# Minibinder edits against a TetR family regulator

The target is a TetR family transcriptional regulator from Gammaproteobacteria.

Target sequence: MIIEVASEQFATHGYAATKMVDIAKAADIPKPNVFYYFSSKDKLYYAVLETVTQPLLEASLPLEQLDDPVEALTQYIRTKLMISRDHPHASRVFASEVMSGAKVLPEGIRSKLFQQSQLILEKFANWAEQA

Starting minibinder: MDREKKRRVIRLFFGLLKDTAREFLEENDDIDPPEIMKNAINQNMEFFLNFMPDEKSKEKLKRFFRALKFDDDDIDKSIDKYEKKVLKLL

Backbone model:
């Protein structure tokens, strides 16, 4: 509930313009109740990002499991479309964060995003050579 | 990877994206196609940055992706704009 409302607020207004009081108003709950669950805007923002982080990292699993590059890459792209369909606000926030360098994400997560981009590159490069 | 191979990879990515998006949108009537497509493309920024020759090109690409507005009536045309920009900056 709080995370869903925060996702919409961050997606619509951006991190800087979104305040905890605005999230509380949109969720129709007292501001102290928001702070009980999320002690800062940064923690709530990270929780929003976490909604999609693991599914997005796992989207590349077919690239390791399937031999056919077209099938594997199609599944990868389709999974990312489904995540964006199912979590449109968190997906927008995540995309914006990646575009800004992903600095708020833990180093371990940033490493995995880099590794994912390398896997995708390798699969497309191998496909390009088969043609 | 040489520039010509980079171009082939980029064309394969966007070609596959268009085919996959067409099928996905036929299956999902009650969604916002521009938002979903933009988010899915922008989330792959790290992939595209691997192809950029310098930091200046990376910043140009980020600025373009951030600013691009999908045409509600022609998703394929909007996808083509992403492809053209990436290919231009290689």
């Amino acid at each position: 509930m709080i995370i869903e409302v925060a996702s919409e607020q961050f997606a619509t207004h951006g991190y800087a313009a979104t305040k905890m009081v605005d999230i509380a108003k949109a969720a129709d709950i007292p501001k102290p109740n928001v702070f009980y669950y999320f002690s800062s805007k940064d923690k709530l923002y990270y929780a929003v990002l976490e909604t999609v982080t693991q599914p997005l990292l796992e989207a590349s699993l077919p690239l390791e499991q399937l031999d056919d590059p077209v099938e594997a890459l199609t599944q990868y792209i389709r999974t990312k479309l489904m995540i964006s369909r199912d979590h449109p606000h968190a997906s927008r926030v995540f995309a914006s964060e990646v575009m800004s360098g992903a600095k708020v994400l833990p180093e371990g997560i940033r490493s995995k995003l880099f590794q994912q981009s390398q896997l995708i590159l390798e699969k497309f490069a191998n496909w390009a050579e088969q043609a | 990877m040489d520039r010509e191979k980079k171009r082939r990879v980029i064309r394969l990515f966007f070609g596959l994206l268009k085919d996959t998006a067409r099928e996905f949108l036929e299956e999902n009537d009650d969604i916002d196609p521009p938002e979903i497509m933009k988010n899915a493309i922008n989330q792959n920024m790290e992939f595209f940055l691997n192809f950029m020759p310098d930091e200046k090109s990376k910043e140009k690409l980020k600025r373009f992706f951030r600013a691009l507005k999908f045409d509600d009536d022609d998703i394929d045309k909007s996808i083509d704009k992403y492809e053209k920009k990436v290919l231009k900056l290689l």

All structures and binding effects here are computed; none is measured.

## V9L, L16D, R66T

The first design combines V9L, L16D and R66T, and it appears in the model to impair binding. In binder helix 1, L9 trades target A125 for A128, while D16 hydrogen-bonds to target T74 but loses F124. In helix 3, T66 gives up the hydrogen bond to the target's M99 backbone. A charge beside the target's hydrophobic L73 and I77 is a plausible cost. The starting design stays.

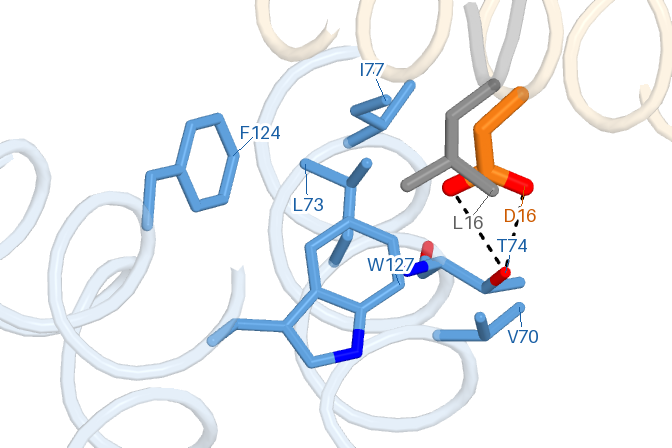
L16D near target L73, T74, I77 and F124, with the old side chain gray, the new one orange and target residues blue. Dashes in these pictures mark polar contacts in a single prediction; only those that persist from model to model count as bonds in the text.

## N39D, Q43K

N39D with Q43K is predicted to be about binding-neutral, and neither is kept. In binder helix 2, D39 replaces a hydrogen bond to the target's P88 backbone with a salt bridge to R92. K43 retains target L56 and A95, adds F94 and hydrogen-bonds to S84 and S91. The new polar contacts may simply offset the old.

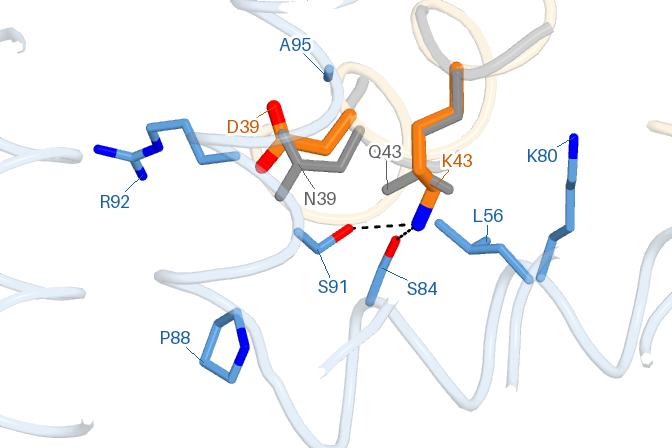
Q43K and N39D with target L56, S84, S91, R92 and A95.

## L16F, L17K

In silico, L16F with L17K should sharply lower affinity. Binder L16 had nestled against target L73, T74, I77 and F124, while its neighbor L17 grazed I77. Added bulk and charge may suit this greasy patch poorly, but the predicted pose is too uncertain to show why. Both edits are dropped.

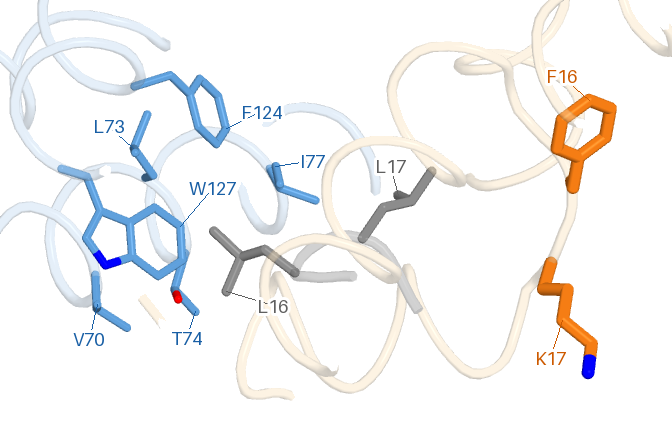
L16F and L17K laid onto the earlier pose, near target L73, I77 and F124.

## F13W, N28D, Q43W

For F13W, N28D and Q43W, predicted affinity declines from the best design so far. Binder W13 keeps target F124, but D28, in a loop, loses the hydrogen bond to target R85. W43 spreads onto target K80 and I83 while giving up its bond to the S91 backbone. The extra bulk apparently does not repay the lost hydrogen bonds.

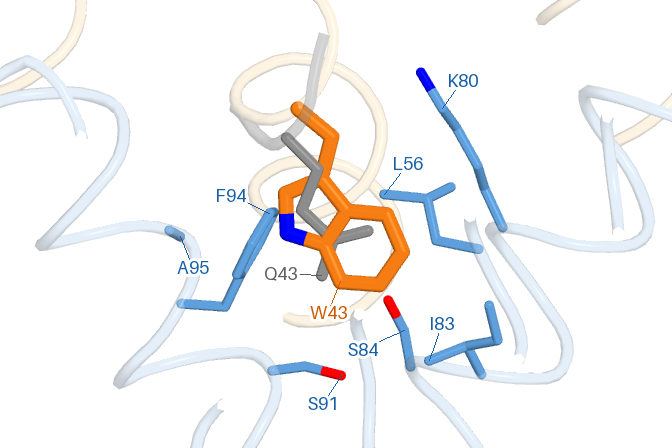
Q43W among target L56, K80, I83, S91 and A95.

## L17H, E27F

The L17H, E27F design gives a large predicted affinity loss. Binder H17 settles against target I77, but F27 cannot replace the glutamate's salt bridge to target R78 and finds no steady partner. Binder E23 takes up that bridge, so charge alone may not explain the drop; helix 2 also loses packing on target L56, S91 and R92.

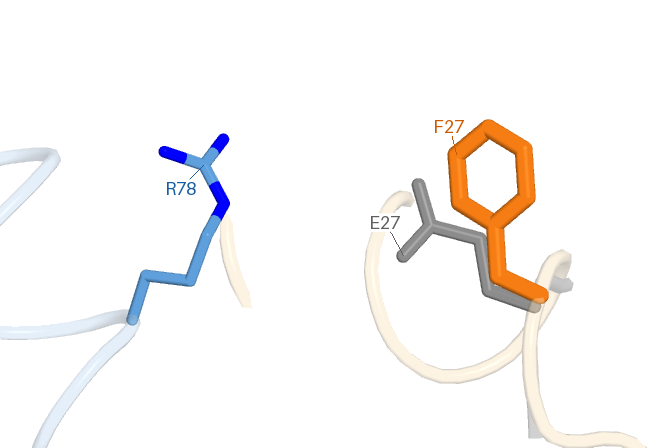
E27F and target R78.

## L16F, F24L, N42R

Modeled together, L16F, F24L and N42R appear to impair binding severely. Binder F16 trades target F124 for W127. Further along helix 1, the smaller L24 holds target L81 and M82 but loses R78 and R85. In helix 2, R42 leaves target M99 and sits near R92, where like charges probably repel.

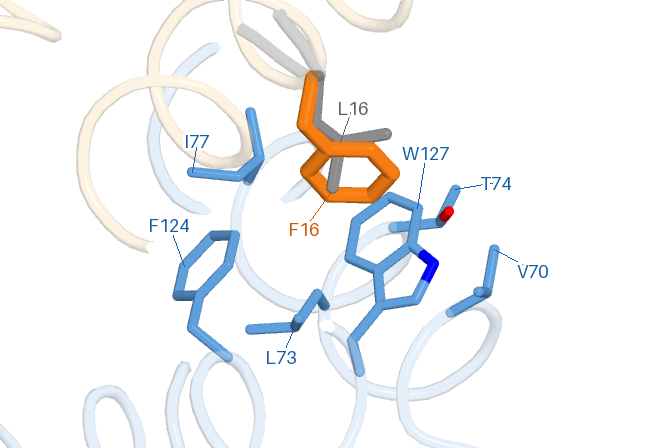
L16F near target L73, I77, F124 and W127.

## L16E, F24I, N39L

The combination L16E, F24I and N39L is a large predicted loss for binding. Binder E16 hydrogen-bonds to target T74 but loses L73 and F124, and I24 no longer reaches target R85. L39 packs well around target P88, though its side chain cannot hydrogen-bond to that backbone. Charge on a hydrophobic patch and the missing ring are both plausible costs.

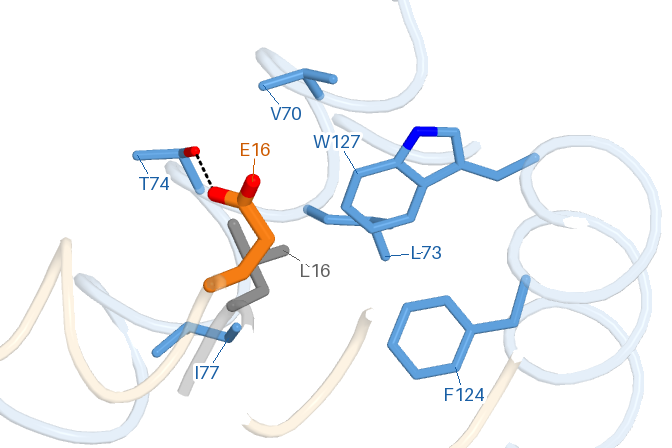
L16E near target L73, T74, I77 and W127.

## F47Y, R66K

In silico, F47Y and R66K should leave affinity about unchanged, and neither is kept. In binder helix 2, Y47 stays on target I120 and L121, loses F124 and gains a hydrogen bond to Y76. K66 still touches target M99, without the backbone bond. Both edits preserve the side chain's character, which may explain the tolerance.

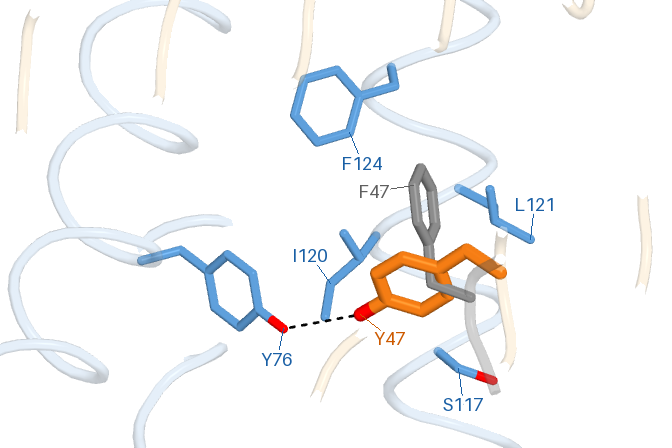
F47Y with target Y76, S117, I120, L121 and F124.

## A40P, F65M

With A40P and F65M, predicted affinity falls far below the best design so far. The pose shifts: binder A40 lay loosely by target K80, L81 and S84, whereas P40 meets R92 and A95. In helix 3, M65 loses the phenylalanine's contact with target M99. Proline lacks a backbone amide hydrogen and may distort helix 2.

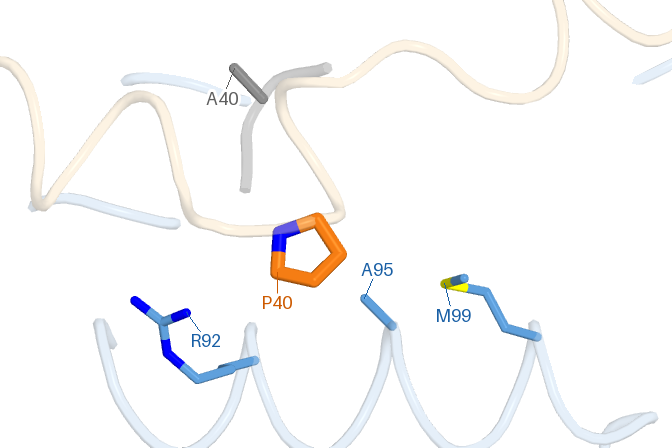
A40P with target R92, A95 and M99, the old binder laid onto the new pose.

## F13M, F47W

The F13M, F47W design shows rough parity in predicted affinity and is not adopted. Binder M13 keeps the contact with target F124. W47 holds target I120 and F124, exchanging L121 for Y76 and I77. This hydrophobic surface seems to accept a larger ring without rewarding it.

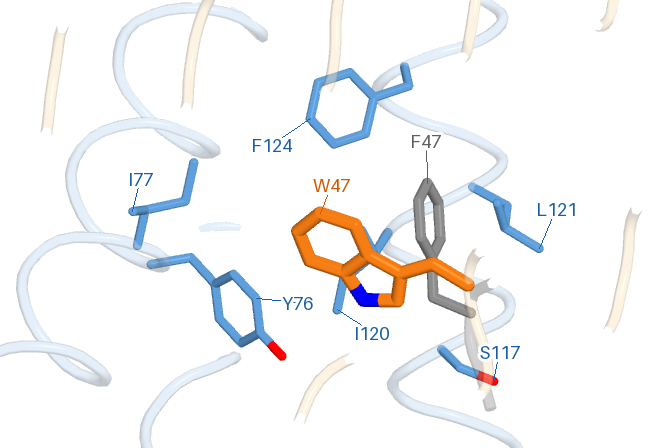
F47W among target Y76, I77, I120, L121 and F124.

## V9I, L12M

The edits modeled here are V9I and L12M, and they appear to enhance binding. Both lie in binder helix 1 and keep their partners: I9 touches target F124 and A125, and M12 touches F124, W127 and A128. A slightly larger branched side chain and a flexible methionine may fit more snugly, though the contacts do not establish why. Both carry forward in the new best design so far.

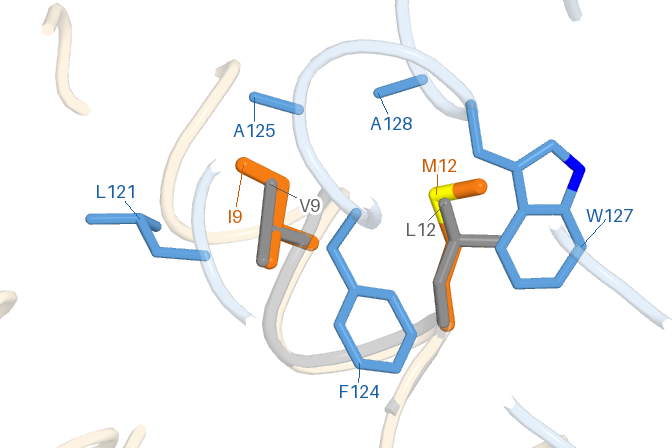
L12M and V9I against target F124, A125, W127 and A128.

## M1W, L16N, K62L

Adding M1W, L16N and K62L is a large predicted loss for binding. At the binder's N-terminus, W1 adds target A125 to L121. In helix 3, L62 closes onto target M99, while binder R66 loses its packing there. N16 keeps target L73 and I77 and hydrogen-bonds to T74 and the V70 backbone, but those bonds may not repay placing an amide on a hydrophobic surface.

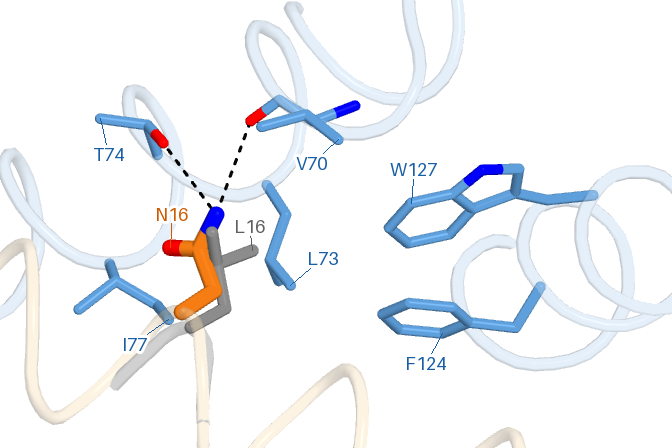
L16N near target V70, L73, T74 and I77.

## E46F, N50Q, E83R

In silico, E46F, N50Q and E83R should greatly lower affinity. In binder helix 2, F46 leaves target F114 and S117 for V98. Q50 gives up target Q118 and L121 and hydrogen-bonds to S117. Binder position 83, in helix 4, has no steady partner before or after. Binder M37 also loses target L81, but the contacts single out no cause.

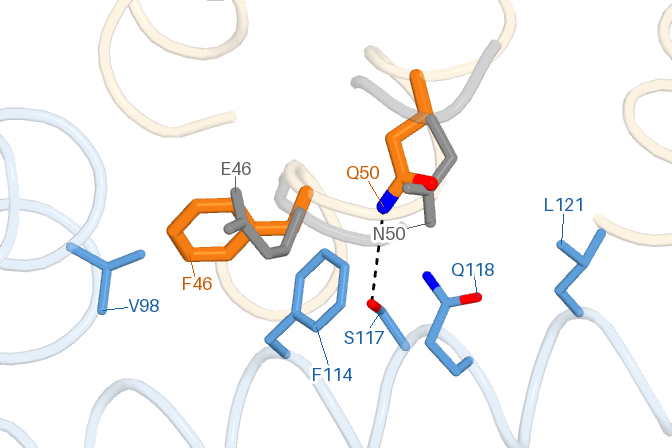
E46F and N50Q with target V98, F114, S117, Q118 and L121.

## L16Q, Q43G, F47L

For L16Q, Q43G and F47L, predicted affinity declines from the best design so far. Binder Q16 adds a hydrogen bond to target T74, and L47 keeps the phenylalanine's partners with a smaller side chain. G43 forfeits packing on target L56 and A95 and the bond to the S91 backbone. Glycine probably leaves a gap and may loosen helix 2.

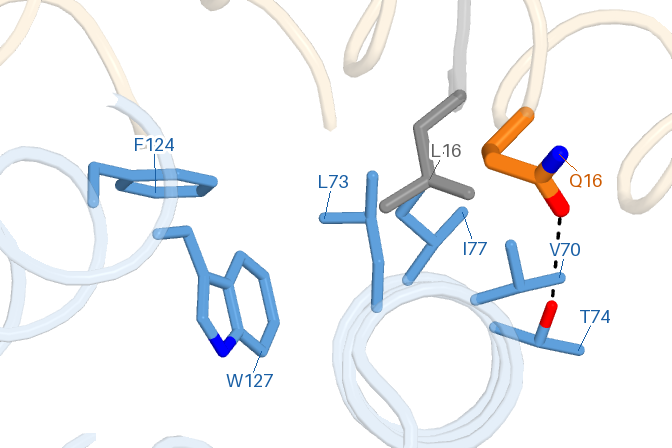
L16Q near target L73, T74 and I77.

## M12T, L16F, N39G

The M12T, L16F, N39G design gives a predicted affinity loss. The shorter binder T12 misses target A128. F16 reaches target V70, F124 and W127 but leaves I77. G39 loses the asparagine's hold on target P88, S91 and R92. The ring's added contacts apparently fail to cover these losses.

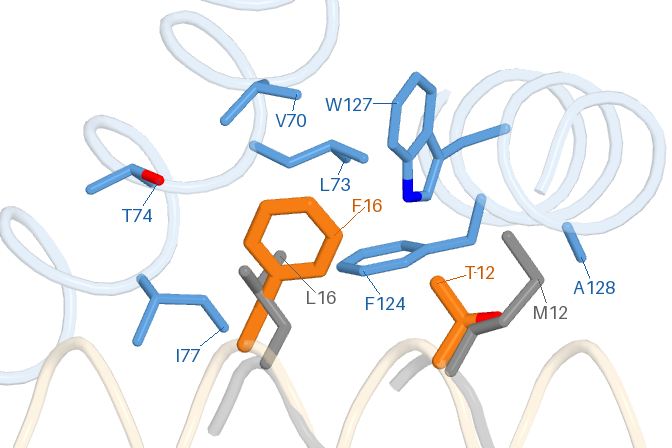
L16F and M12T near target L73, I77, F124, W127 and A128.

## K5L, A40V, N50Q

Modeled together, K5L, A40V and N50Q appear to enhance binding. In binder helix 1, L5 gives up packing on target A125 and a salt bridge to E129. V40 packs against target K80 and L81, plausibly filling space that alanine left open. Q50 swaps target Q118 and L121 for hydrogen bonds to the side chain and backbone of S117. N50Q also appeared in a much poorer design, so it is not sufficient in every context. All three edits carry forward.

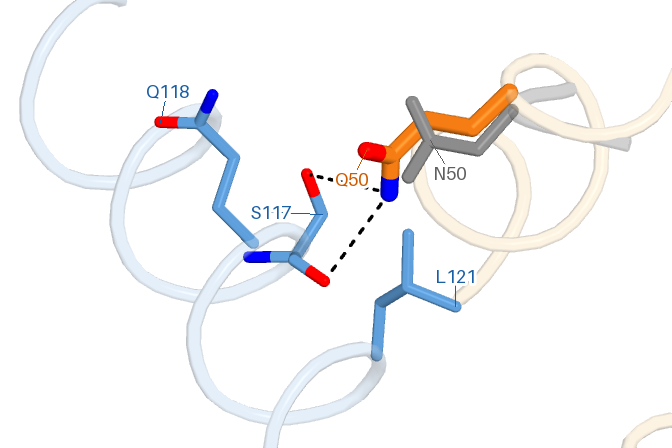
N50Q with target S117, Q118 and L121.

## N42Q, E46I, F47L

The set N42Q, E46I and F47L is a predicted loss for binding and is not kept. Binder Q42 retains target M99 and adds a hydrogen bond to R92. I46 moves from the edge of target S117 onto V98, and L47 loses target F124. Binder Q50 also loses its bond to the S117 backbone. Both designs with L47 decline, hinting that a ring covers this surface better.

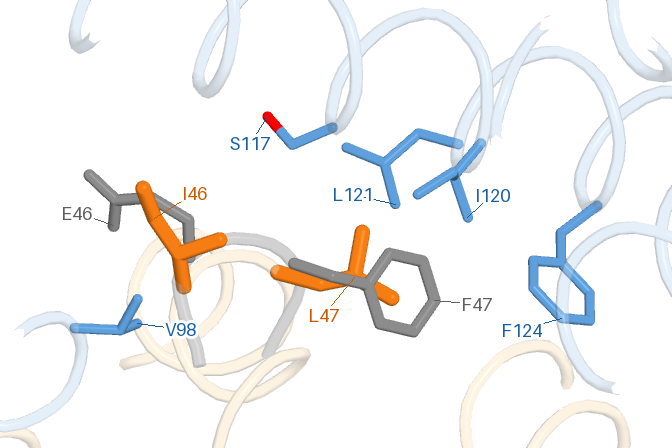
F47L and E46I with target V98, S117, I120, L121 and F124.

## The best design overall

The best design carries K5L, V9I, L12M, A40V and N50Q. Its modeled interface is confident, and it is predicted to bind better than the start.

Final minibinder: MDRELKRRIIRMFFGLLKDTAREFLEENDDIDPPEIMKNVINQNMEFFLQFMPDEKSKEKLKRFFRALKFDDDDIDKSIDKYEKKVLKLL

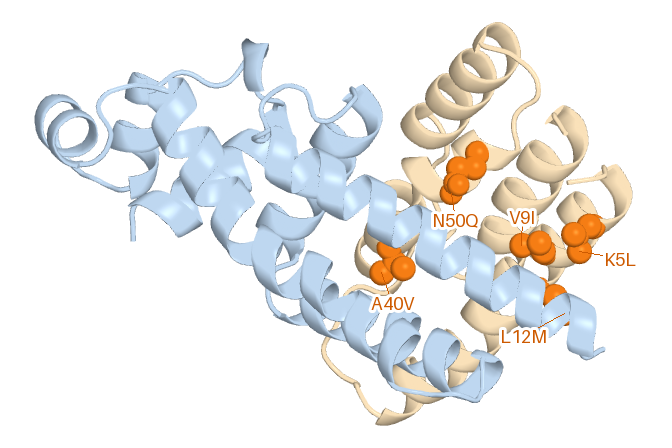
The whole complex, with the target pale blue, the binder pale orange and side chains that differ from the start as orange spheres.

## What this target wants

Every design changes several residues, so preferences at single positions are inferences. Along binder helix 1, the predictions favor hydrophobic I9 and M12, with F13, against the target's F124 to A128 stretch. They favor leucine at 16 against target L73 and I77; every design with a charged, polar or aromatic replacement fares worse. They also favor keeping F24 over target L81, M82 and R85, with E27 paired to target R78 and N28 to R85.

In binder helix 2, the predictions favor valine at 40 against target K80 and L81, and an aromatic ring at 47 by target I120. Polar side chains suit 39 and 43, near target S91 and R92, and Q50 can pair with target S117. Binder N42, M45, F65 and R66 meet target M99.

The predictions argue against proline at binder position 40, glycine at 39 or 43, hydrophobic replacements at 46 and arginine at 42 beside target R92. Overall, they favor modest adjustments that preserve hydrophobic packing over extra bulk or hydrogen bonds gained at its expense.